# Reworking an antibody against a TusA family sulfurtransferase

The target is a bacterial sulfurtransferase of the TusA family, a group of small sulfur-carrying proteins. Our binder, an antibody Fv, sits against a patch of its helices and neighboring loops.

Target sequence: MSELPDAHVEWDAGRLGCGEVLVMLRSRMRRLAGGQVLKVTVRDLGAPEEMPAWCRMTRRRLLRADHPDYWIEQRQEP

Starting antibody: VH: EVQLVESGGGLIQPGGSLRLSCAASGFRVSHHPISWVRQAPGKGLEWVSVIRSNGSTYYADSVKGRFTISRDNSKNTLYLQMSSLRAEDTAVYYCARRFLVALMYWGQGTMVTVSS VL: DIQMTQSPFTLSASVGDRVTITCRASQSILDFLNWYQQKPGKAPKLLIYAASNLQSGVPSRFSGSESGTDFTLTISSLQPEDFATYYCQQSLSSPGTFGQGTKVEIK

Here is the predicted structure of the unmutated complex.
């Protein structure tokens, strides 16, 4: 387990399902500068499968996955 | 491997009732949104209903009050209870599982014919 | 409900043609637009998700693009196996509304 970098922004998605979370993630991640980290809490039981896939689809690094918590690094510009 | 298999279709008279089943394998029905989508002969796809991982449900206006989506987690099976059936409910009924933003996994469908 | 207006309803084309199918959303759906292919007697098959992402196993001749609320599916060089009906679907909100479909036929 690596030393945790602090998240720059934290978001508790409450009881939202993954579908709603993925819609909101796009907006929330766009607010971050490249290299900044969002910690998001997603309690939906599908999140262990969906969150890594979303990160791969959008080319963002998933720094840590410890359901219900996920640390996502904003993409540097291409 | 994710698979969805629909069953329970058949010929029914108007006003009748029918229960469709969707047996899932390769995933837990409680972990992903699963929809019913129907297609009348020669027509396009029409969304019918969804049950989400948290158990909440939504219905198209055309079936609301007549159809009930449910699931049995112990049998890993989804159901569509249809009542007060009408001729316009005649269609192939598919169950489909969402992954990310799209309906990625589809069953092969079961035919429901509502005719006198 | 978000309505999806798909055009054309029918398209006649020859093998090798470049084919373009369009879909317009009645309001902003961001990039939450998916394309499906359906052959007679078969279930729909996902081709493109989130406007422009090609599903695994789908040939690279398929592509998707967006401009505002207008979305385009393009087949760069039509092949015999591409004669089918194509549907767009918005997945931003429930109900996940489909377009009415575009049947691509042999000219």
């Amino acid at each position: 387990m690596s030393e945790l970098p602090d998240a720059h922004v934290e978001w508790d998605a409450g009881r939202l399902g993954c579908g709603e979370v993925l819609v909101m993630l796009r907006s929330r991640m766009r607010r971050l500068a490249g290299g900044q980290v969002l910690k998001v809490t997603v309690r939906d039981l599908g999140a262990p499968e969906e969150m890594p896939a979303w990160c791969r689809m959008t080319r963002r690094r998933l720094l840590r996955a410890d359901h219900p918590d996920y640390w996502i690094e904003q993409r540097q510009e291409p | 491997e994710v698979q969805l298999v629909e069953s329970g279709g058949g010929l029914i008279q108007p006003g009748g009732s029918l229960r469709l089943s969707c047996a899932a394998s390769g995933f837990r029905v409680s972990h992903h949104p699963i929809s019913w989508v129907r297609q009348a002969p020669g027509k396009g796809l029409e969304w019918v209903s969804v049950i989400r991982s948290n158990g909440s449900t939504y219905y198209a206006d055309s079936v609301k009050g007549r159809f009930t989506i449910s699931r049995d987690n112990s049998k890993n099976t989804l159901y569509l209870q249809m009542s007060s059936l009408r001729a316009e409910d005649t269609a192939v009924y598919y169950c489909a599982r969402r992954f990310l933003v799209a309906l990625m996994y589809w069953g092969q469908g079961t035919m429901v014919t509502v005719s006198s | 409900d978000i309505q999806m207006t798909q055009s054309p309803f029918t398209l006649s084309a020859s093998v090798g043609d470049r084919v373009t199918i369009t879909c317009r959303a009645s309001q902003s759906i961001l990039d939450f637009l998916n394309w499906y292919q359906q052959k007679p007697g078969k279930a729909p098959k996902l081709l493109i998700y989130a406007a422009s992402n090609l599903q695994s196993g789908v040939p690279s001749r398929f592509s998707g693009s967006e401009s505002g609320t207008d979305f385009t599916l393009t087949i760069s060089s039509l092949q015999p196996e591409d004669f089918a009906t194509y549907y767009c679907q918005q997945s931003l909100s429930s109900p996940g509304t489909f377009g009415q479909g575009t049947k691509v036929e042999i000219k």

On the target, the site mixes nonpolar residues (Val23, Leu45, Ala53, Trp54, Met57) with charged ones (Arg26, Asp44, Glu49, Glu50). Antibody residues are marked VH or VL and numbered sequentially along each chain, and unmarked residues belong to the target.

All structures and outcomes here are computed predictions, untested by experiment. Each round starts from the running best, and substitutions carry forward only if they improve on it.

## Round 1: VH L100N

VH Leu100, in CDR-H3, rests against Ala53 and Trp54, and its backbone hydrogen-bonds to Glu50. The L100N variant's predicted interaction is far weaker than that of the starting design.

The model finds no reliable placement for the antibody. Asparagine is close to leucine in size but polar, so it probably suits this greasy patch poorly.

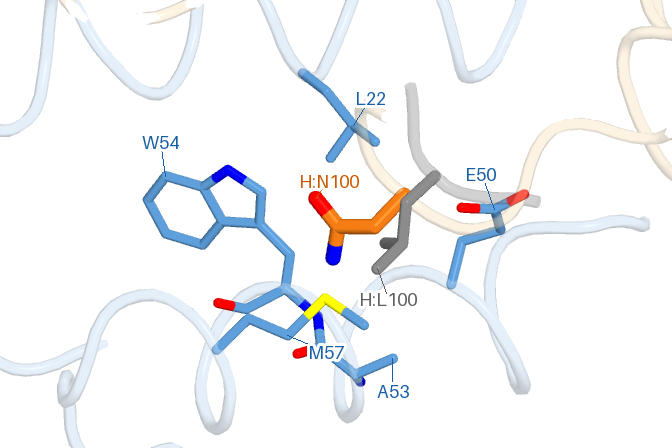
VH L100N near Glu50, Ala53 and Trp54, with the old side chain in gray, the new one in orange and target residues in blue. These views use one predicted model apiece and draw its polar contacts as dashes; the text follows the consensus of the predictions, so the two can differ.

## Round 2: VH H32F

VH His32, in CDR-H1, lies against Glu49 and hydrogen-bonds to it. With H32F, predicted target engagement is comparable to the running best.

Phenylalanine cannot make that bond, but it touches Gly46, Glu49 and Glu50. The broader contact may offset the loss.

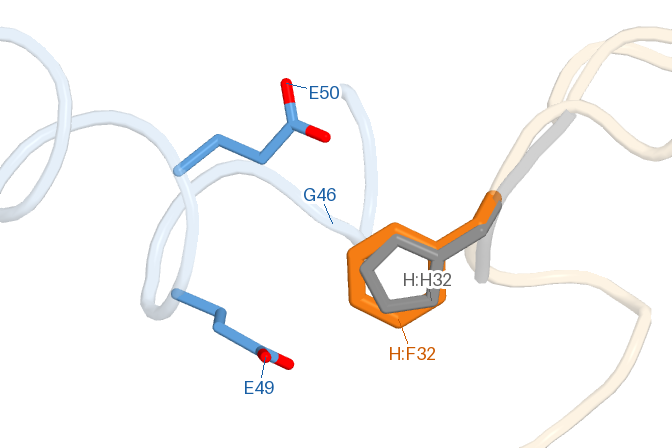
VH H32F beside Gly46, Glu49 and Glu50.

## Round 3: VL D31E and N53H

VL Asp31, in CDR-L1, forms a salt bridge with Arg26, while VL Asn53, in CDR-L2, only grazes Met57. With D31E and N53H together, the modelled bond with the target is stronger, and both carry forward.

VL Glu31 keeps the salt bridge, VL His53 settles against Met57 and hydrogen-bonds to its backbone, and VL Leu30 now meets Arg26. Either substitution, or both, could explain the gain.

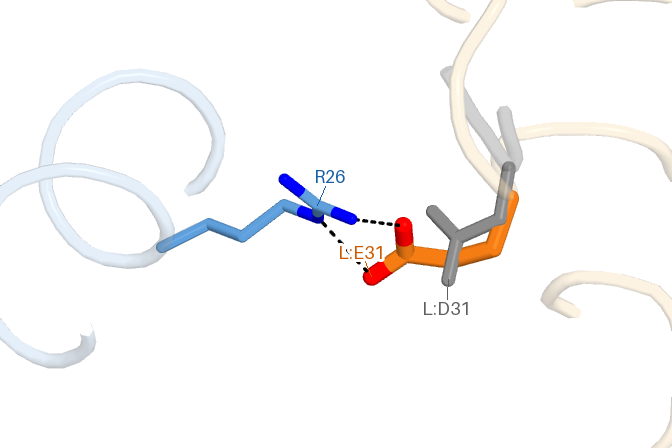
VL D31E next to Arg26.

## Round 4: VH S53A

VH Ser53, in CDR-H2, hydrogen-bonds to Asp44. After S53A, the complex is predicted to form about as readily.

Alanine lacks the hydroxyl and only brushes Asp44, suggesting that this hydrogen bond contributes little.

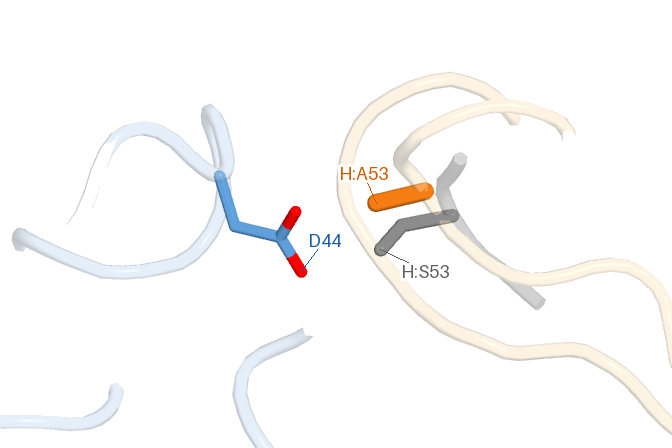
VH S53A next to Asp44.

## Round 5: VH F99W

VH Phe99, in CDR-H3, lies across Glu49, Glu50 and Ala53. The F99W variant's predicted interaction loses strength against the running best.

Tryptophan touches the same residues, but VH Leu100 loses its backbone bond to Glu50, VH His32 its close fit with Glu49, and VL Leu92 its contact with Val23. The larger ring may nudge its neighbors out of place.

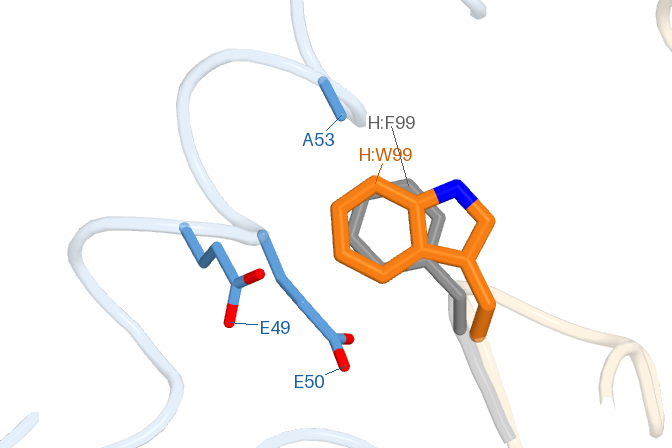
VH F99W against Glu49, Glu50 and Ala53.

## Round 6: VH L100R

L100R replaces the leucine that covers Ala53 and Trp54. Computed target engagement falls sharply.

No dependable binding arrangement emerges. Although Glu50 is nearby, a long, charged side chain is probably a poor match for the nonpolar surface here.

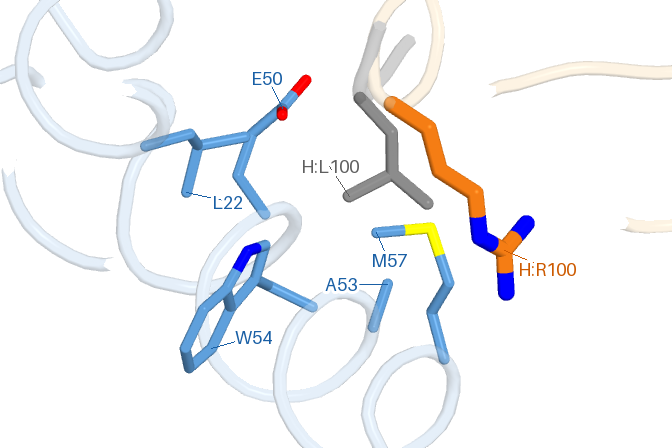
VH L100R, overlaid on the earlier design's pose, near Glu50, Ala53 and Trp54.

## Round 7: VH L100I

L100I swaps that leucine for its isomer. The predicted bond with the target is weaker than in the running best.

Isoleucine keeps the backbone bond to Glu50 and the contact with Ala53, but trades Trp54 for Met57, which VL Ala50 now also touches. It branches closer to the backbone, so shape seems to matter as well as greasiness.

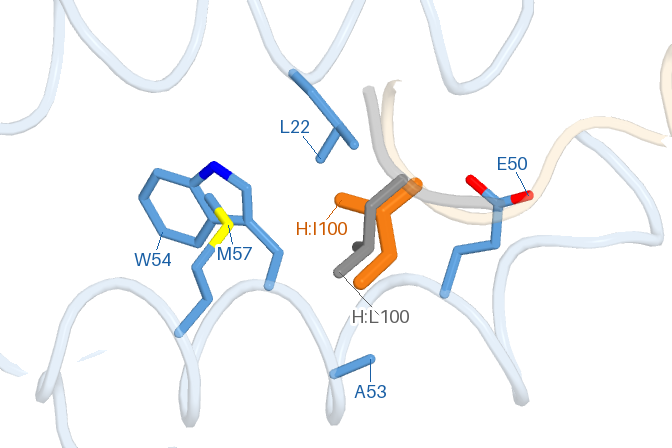
VH L100I among Ala53, Trp54 and Met57.

## Round 8: VL L30Y

VL Leu30, in CDR-L1, leans on Arg26. After L30Y, the complex is predicted to form more readily, and this variant becomes the running best.

Tyrosine also lies against Arg26, while VH His32 loosens against Glu49 but keeps its hydrogen bond. Aromatic rings pair well with arginine's flat, positive tip, which may explain the gain.

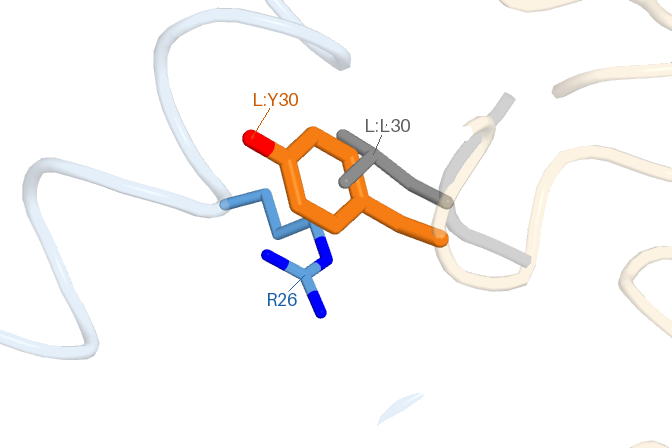
VL L30Y beside Arg26.

## Round 9: VH H32F

H32F returns in the updated design, where VH His32 hydrogen-bonds to Glu49. The predicted interaction roughly keeps the strength of the running best.

The ring again meets Gly46, Glu49 and Glu50, and this time VH Arg97 loses its salt bridge to Glu49. Added surface contact may make up for the lost polar links.

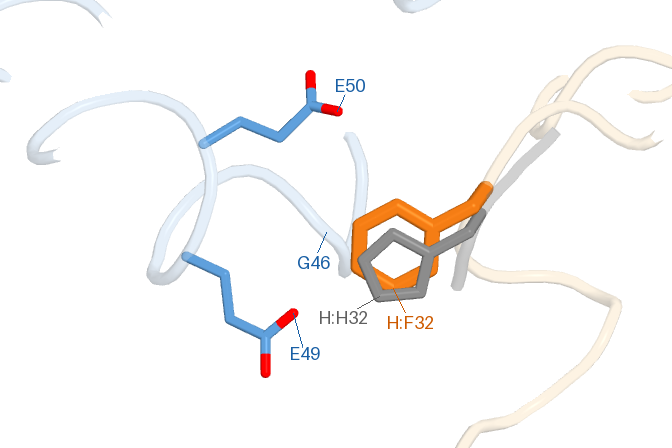
VH H32F with Gly46, Glu49 and Glu50.

## Round 10: VH L100R

L100R also returns, with VH Leu100 still seated on Ala53 and Trp54. Predicted engagement is greatly reduced.

Again the model cannot place the antibody with confidence. The tyrosine at VL position 30 evidently does not offset what looks like a chemical mismatch.

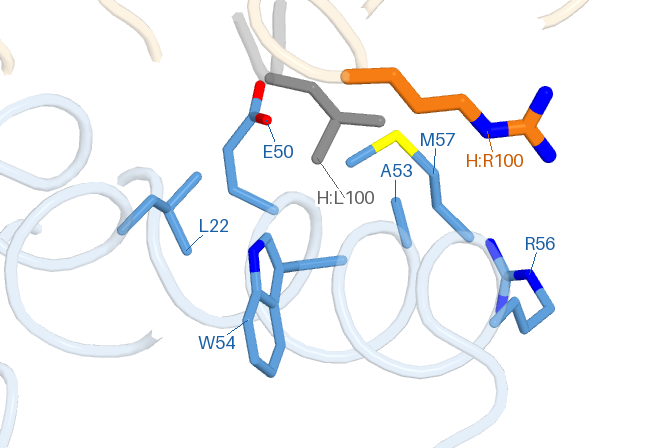
VH L100R near Ala53, Trp54, Arg56 and Met57.

## Round 11: VH L100F and VL L92F

This round replaces both VH Leu100, on Ala53 and Trp54, and VL Leu92, which touches Val23 from CDR-L3. With both phenylalanines, the modelled bond is far weaker.

VH Phe100 reaches Trp54 and Met57 but gives up Ala53 and the backbone bond to Glu50. VL Phe92 only skims Val23, and a salt bridge from VH Arg98 to Glu50 disappears. The rings may be too bulky, though their effects cannot be separated.

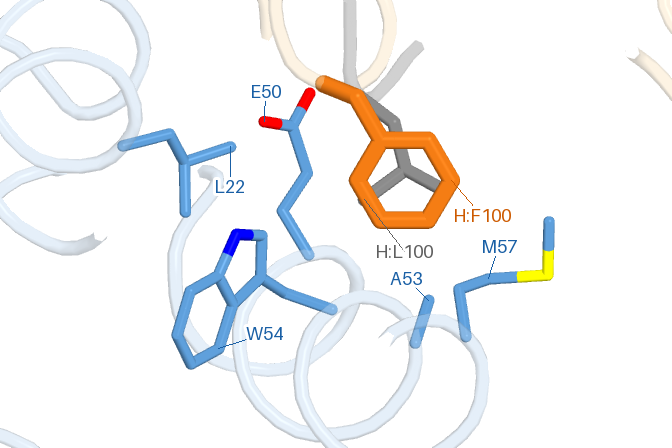
VH L100F among Glu50, Ala53, Trp54 and Met57.

## Round 12: VH F99D

F99D replaces the ring that spans Glu49, Glu50 and Ala53. The complex is predicted to form far less readily.

Aspartate loses those contacts and puts a negative charge near Glu50, whose salt bridge with VH Arg98 breaks. Repulsion and lost surface probably both contribute.

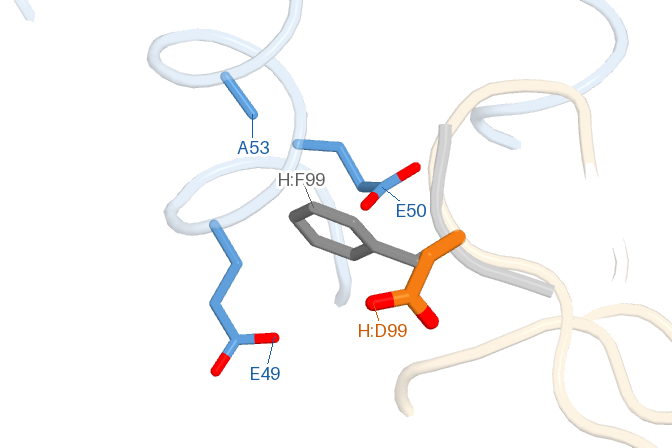
VH F99D near Glu49, Glu50 and Ala53.

## Round 13: VL F32H

VL Phe32, in CDR-L1, sits against Val23 and Arg26. The F32H variant's predicted interaction loses a great deal of strength.

Histidine leaves Arg26 and hardly reaches Val23, and VL His53 slips off Met57. New contacts, including a salt bridge from VH Arg52 to Glu20, do not compensate. The smaller, more polar ring probably covers this spot poorly.

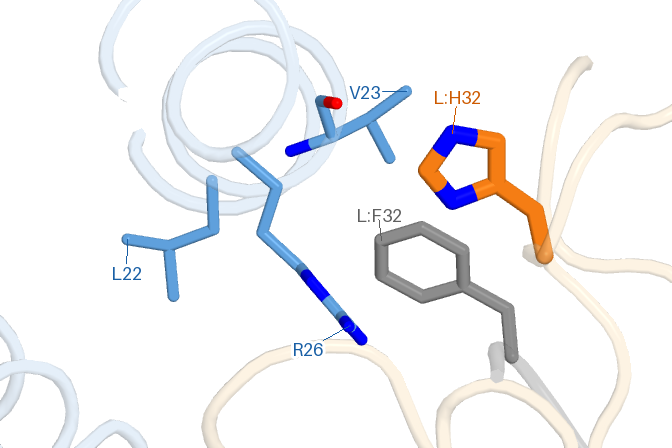
VL F32H near Leu22, Val23 and Arg26.

## Round 14: VH N54T

VH Asn54, in CDR-H2, hydrogen-bonds to the backbone of Arg15. N54T leaves computed engagement about where it was.

Threonine makes only glancing contact with Arg15 and Gly17, while VH Arg52 gains a salt bridge to Glu20. The old bond may be minor, or the new one may replace it.

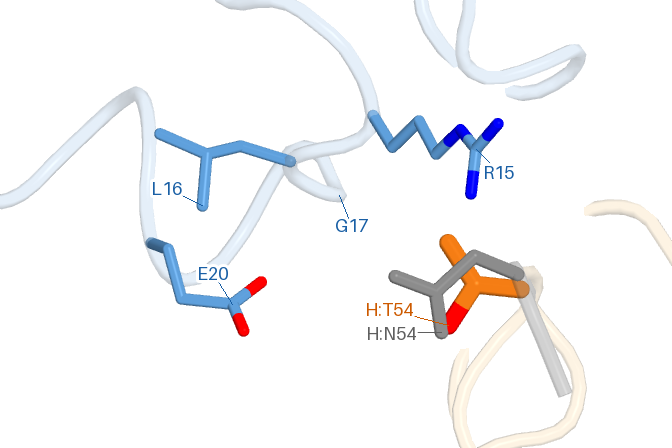
VH N54T beside Arg15, Gly17 and Glu20.

## Round 15: VH F99L and VL L92F

F99L alters the residue over Glu49, Glu50 and Ala53, and L92F the one beside Val23. In this variant, the predicted bond is much weaker than in the running best.

VH Leu99 retains only Glu49, VL Phe92 still touches Val23, and VH Arg98 loses its bridge to Glu50, while VH His32 and VH Leu100 gain contacts. Reduced coverage at VH position 99 is a plausible cause, but L92F may share the blame.

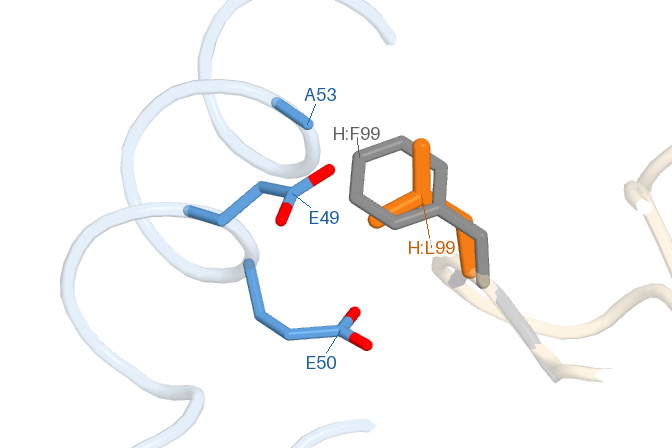
VH F99L near Glu49, Glu50 and Ala53.

## Round 16: VL F32L

F32L replaces the ring between Val23 and Arg26. The complex is predicted to form less readily.

Leucine holds Val23 but not Arg26, and VL Leu92 loses Val23. The cost is smaller than with histidine, suggesting that nonpolar character helps but that reaching Arg26 takes phenylalanine's broader face.

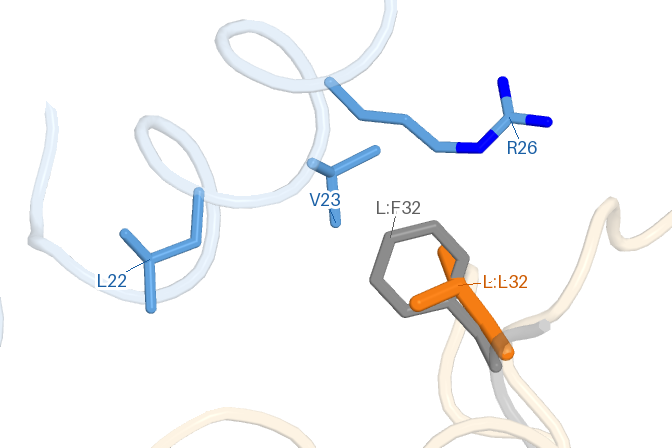
VL F32L beside Leu22, Val23 and Arg26.

## Round 17: VH L100F and VL A50I

VH Leu100 touches Ala53 and Trp54, and VL Ala50, in CDR-L2, touches Met57. With L100F and A50I, the predicted interaction is far weaker than that of the running best.

The model yields no trustworthy complex, so there are no contacts to explain the loss. Crowding near Met57 is possible, since both side chains grow.

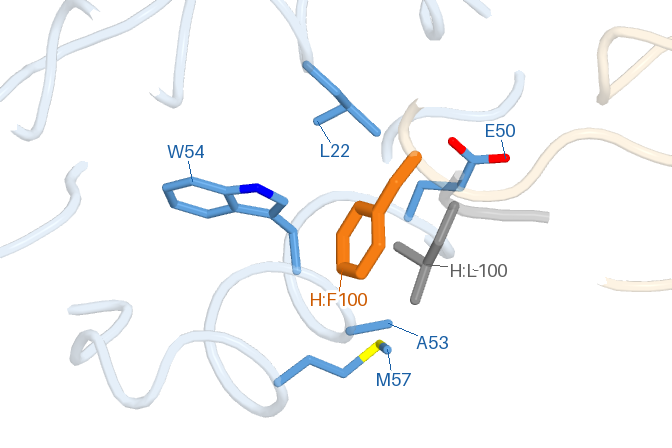
VH L100F near Ala53, Trp54 and Met57.

## Round 18: VH V101L

VH Val101, in CDR-H3, makes no consistent contact with the target. V101L improves predicted engagement and is kept.

Leucine reaches Gly19, Leu22 and Val23, and VH His32 regains its close fit with Glu49. Covering this nonpolar patch apparently outweighs losing the VH Arg98 bridge to Glu50 and the VL Leu92 contact with Val23.

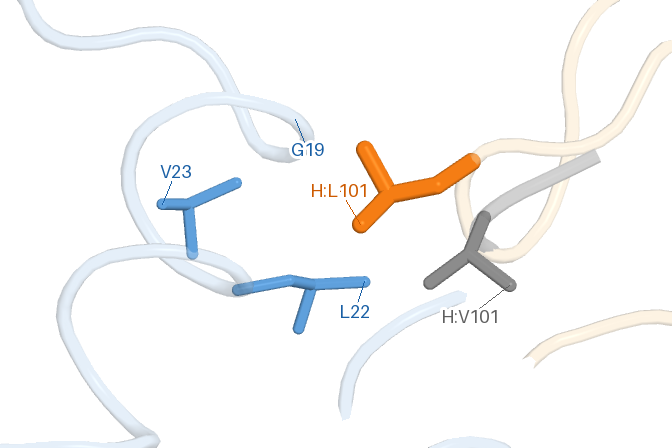
VH V101L against Gly19, Leu22 and Val23.

## The resulting design

The best design overall carries VH V101L with VL L30Y, D31E and N53H. It is predicted to bind far better than the starting antibody, with a confidently modelled interface.

Final antibody: VH: EVQLVESGGGLIQPGGSLRLSCAASGFRVSHHPISWVRQAPGKGLEWVSVIRSNGSTYYADSVKGRFTISRDNSKNTLYLQMSSLRAEDTAVYYCARRFLLALMYWGQGTMVTVSS VL: DIQMTQSPFTLSASVGDRVTITCRASQSIYEFLNWYQQKPGKAPKLLIYAASHLQSGVPSRFSGSESGTDFTLTISSLQPEDFATYYCQQSLSSPGTFGQGTKVEIK

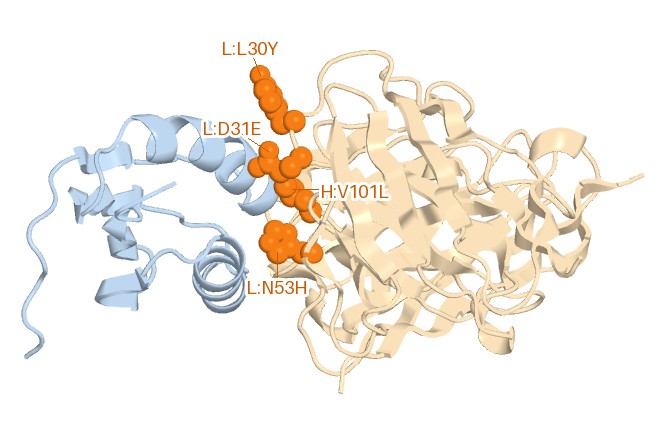
The final complex, with the target in pale blue, the antibody in pale orange and the changed side chains as orange spheres.

## What this target wants

The predictions favor a closely fitted, nonpolar CDR-H3: VH Phe99 across Glu49, Glu50 and Ala53, VH Leu100 on Ala53 and Trp54, and VH Leu101 reaching Gly19, Leu22 and Val23.

Around Arg26, they favor aromatic rings at VL positions 30 and 32 with an acidic residue between them. VL Tyr49, Ala50 and His53 cover Met57, although the histidine was only tested together with VL Glu31. The side-chain hydrogen bonds from VH positions 32, 53 and 54 look more negotiable.

The predictions argue against polar, charged or reshaped side chains at VH position 100, an acid or a larger ring at VH position 99, and smaller or more polar residues at VL position 32. Phenylalanine at VH position 100 or VL position 92 also warrants caution, though it was only ever tried alongside another substitution.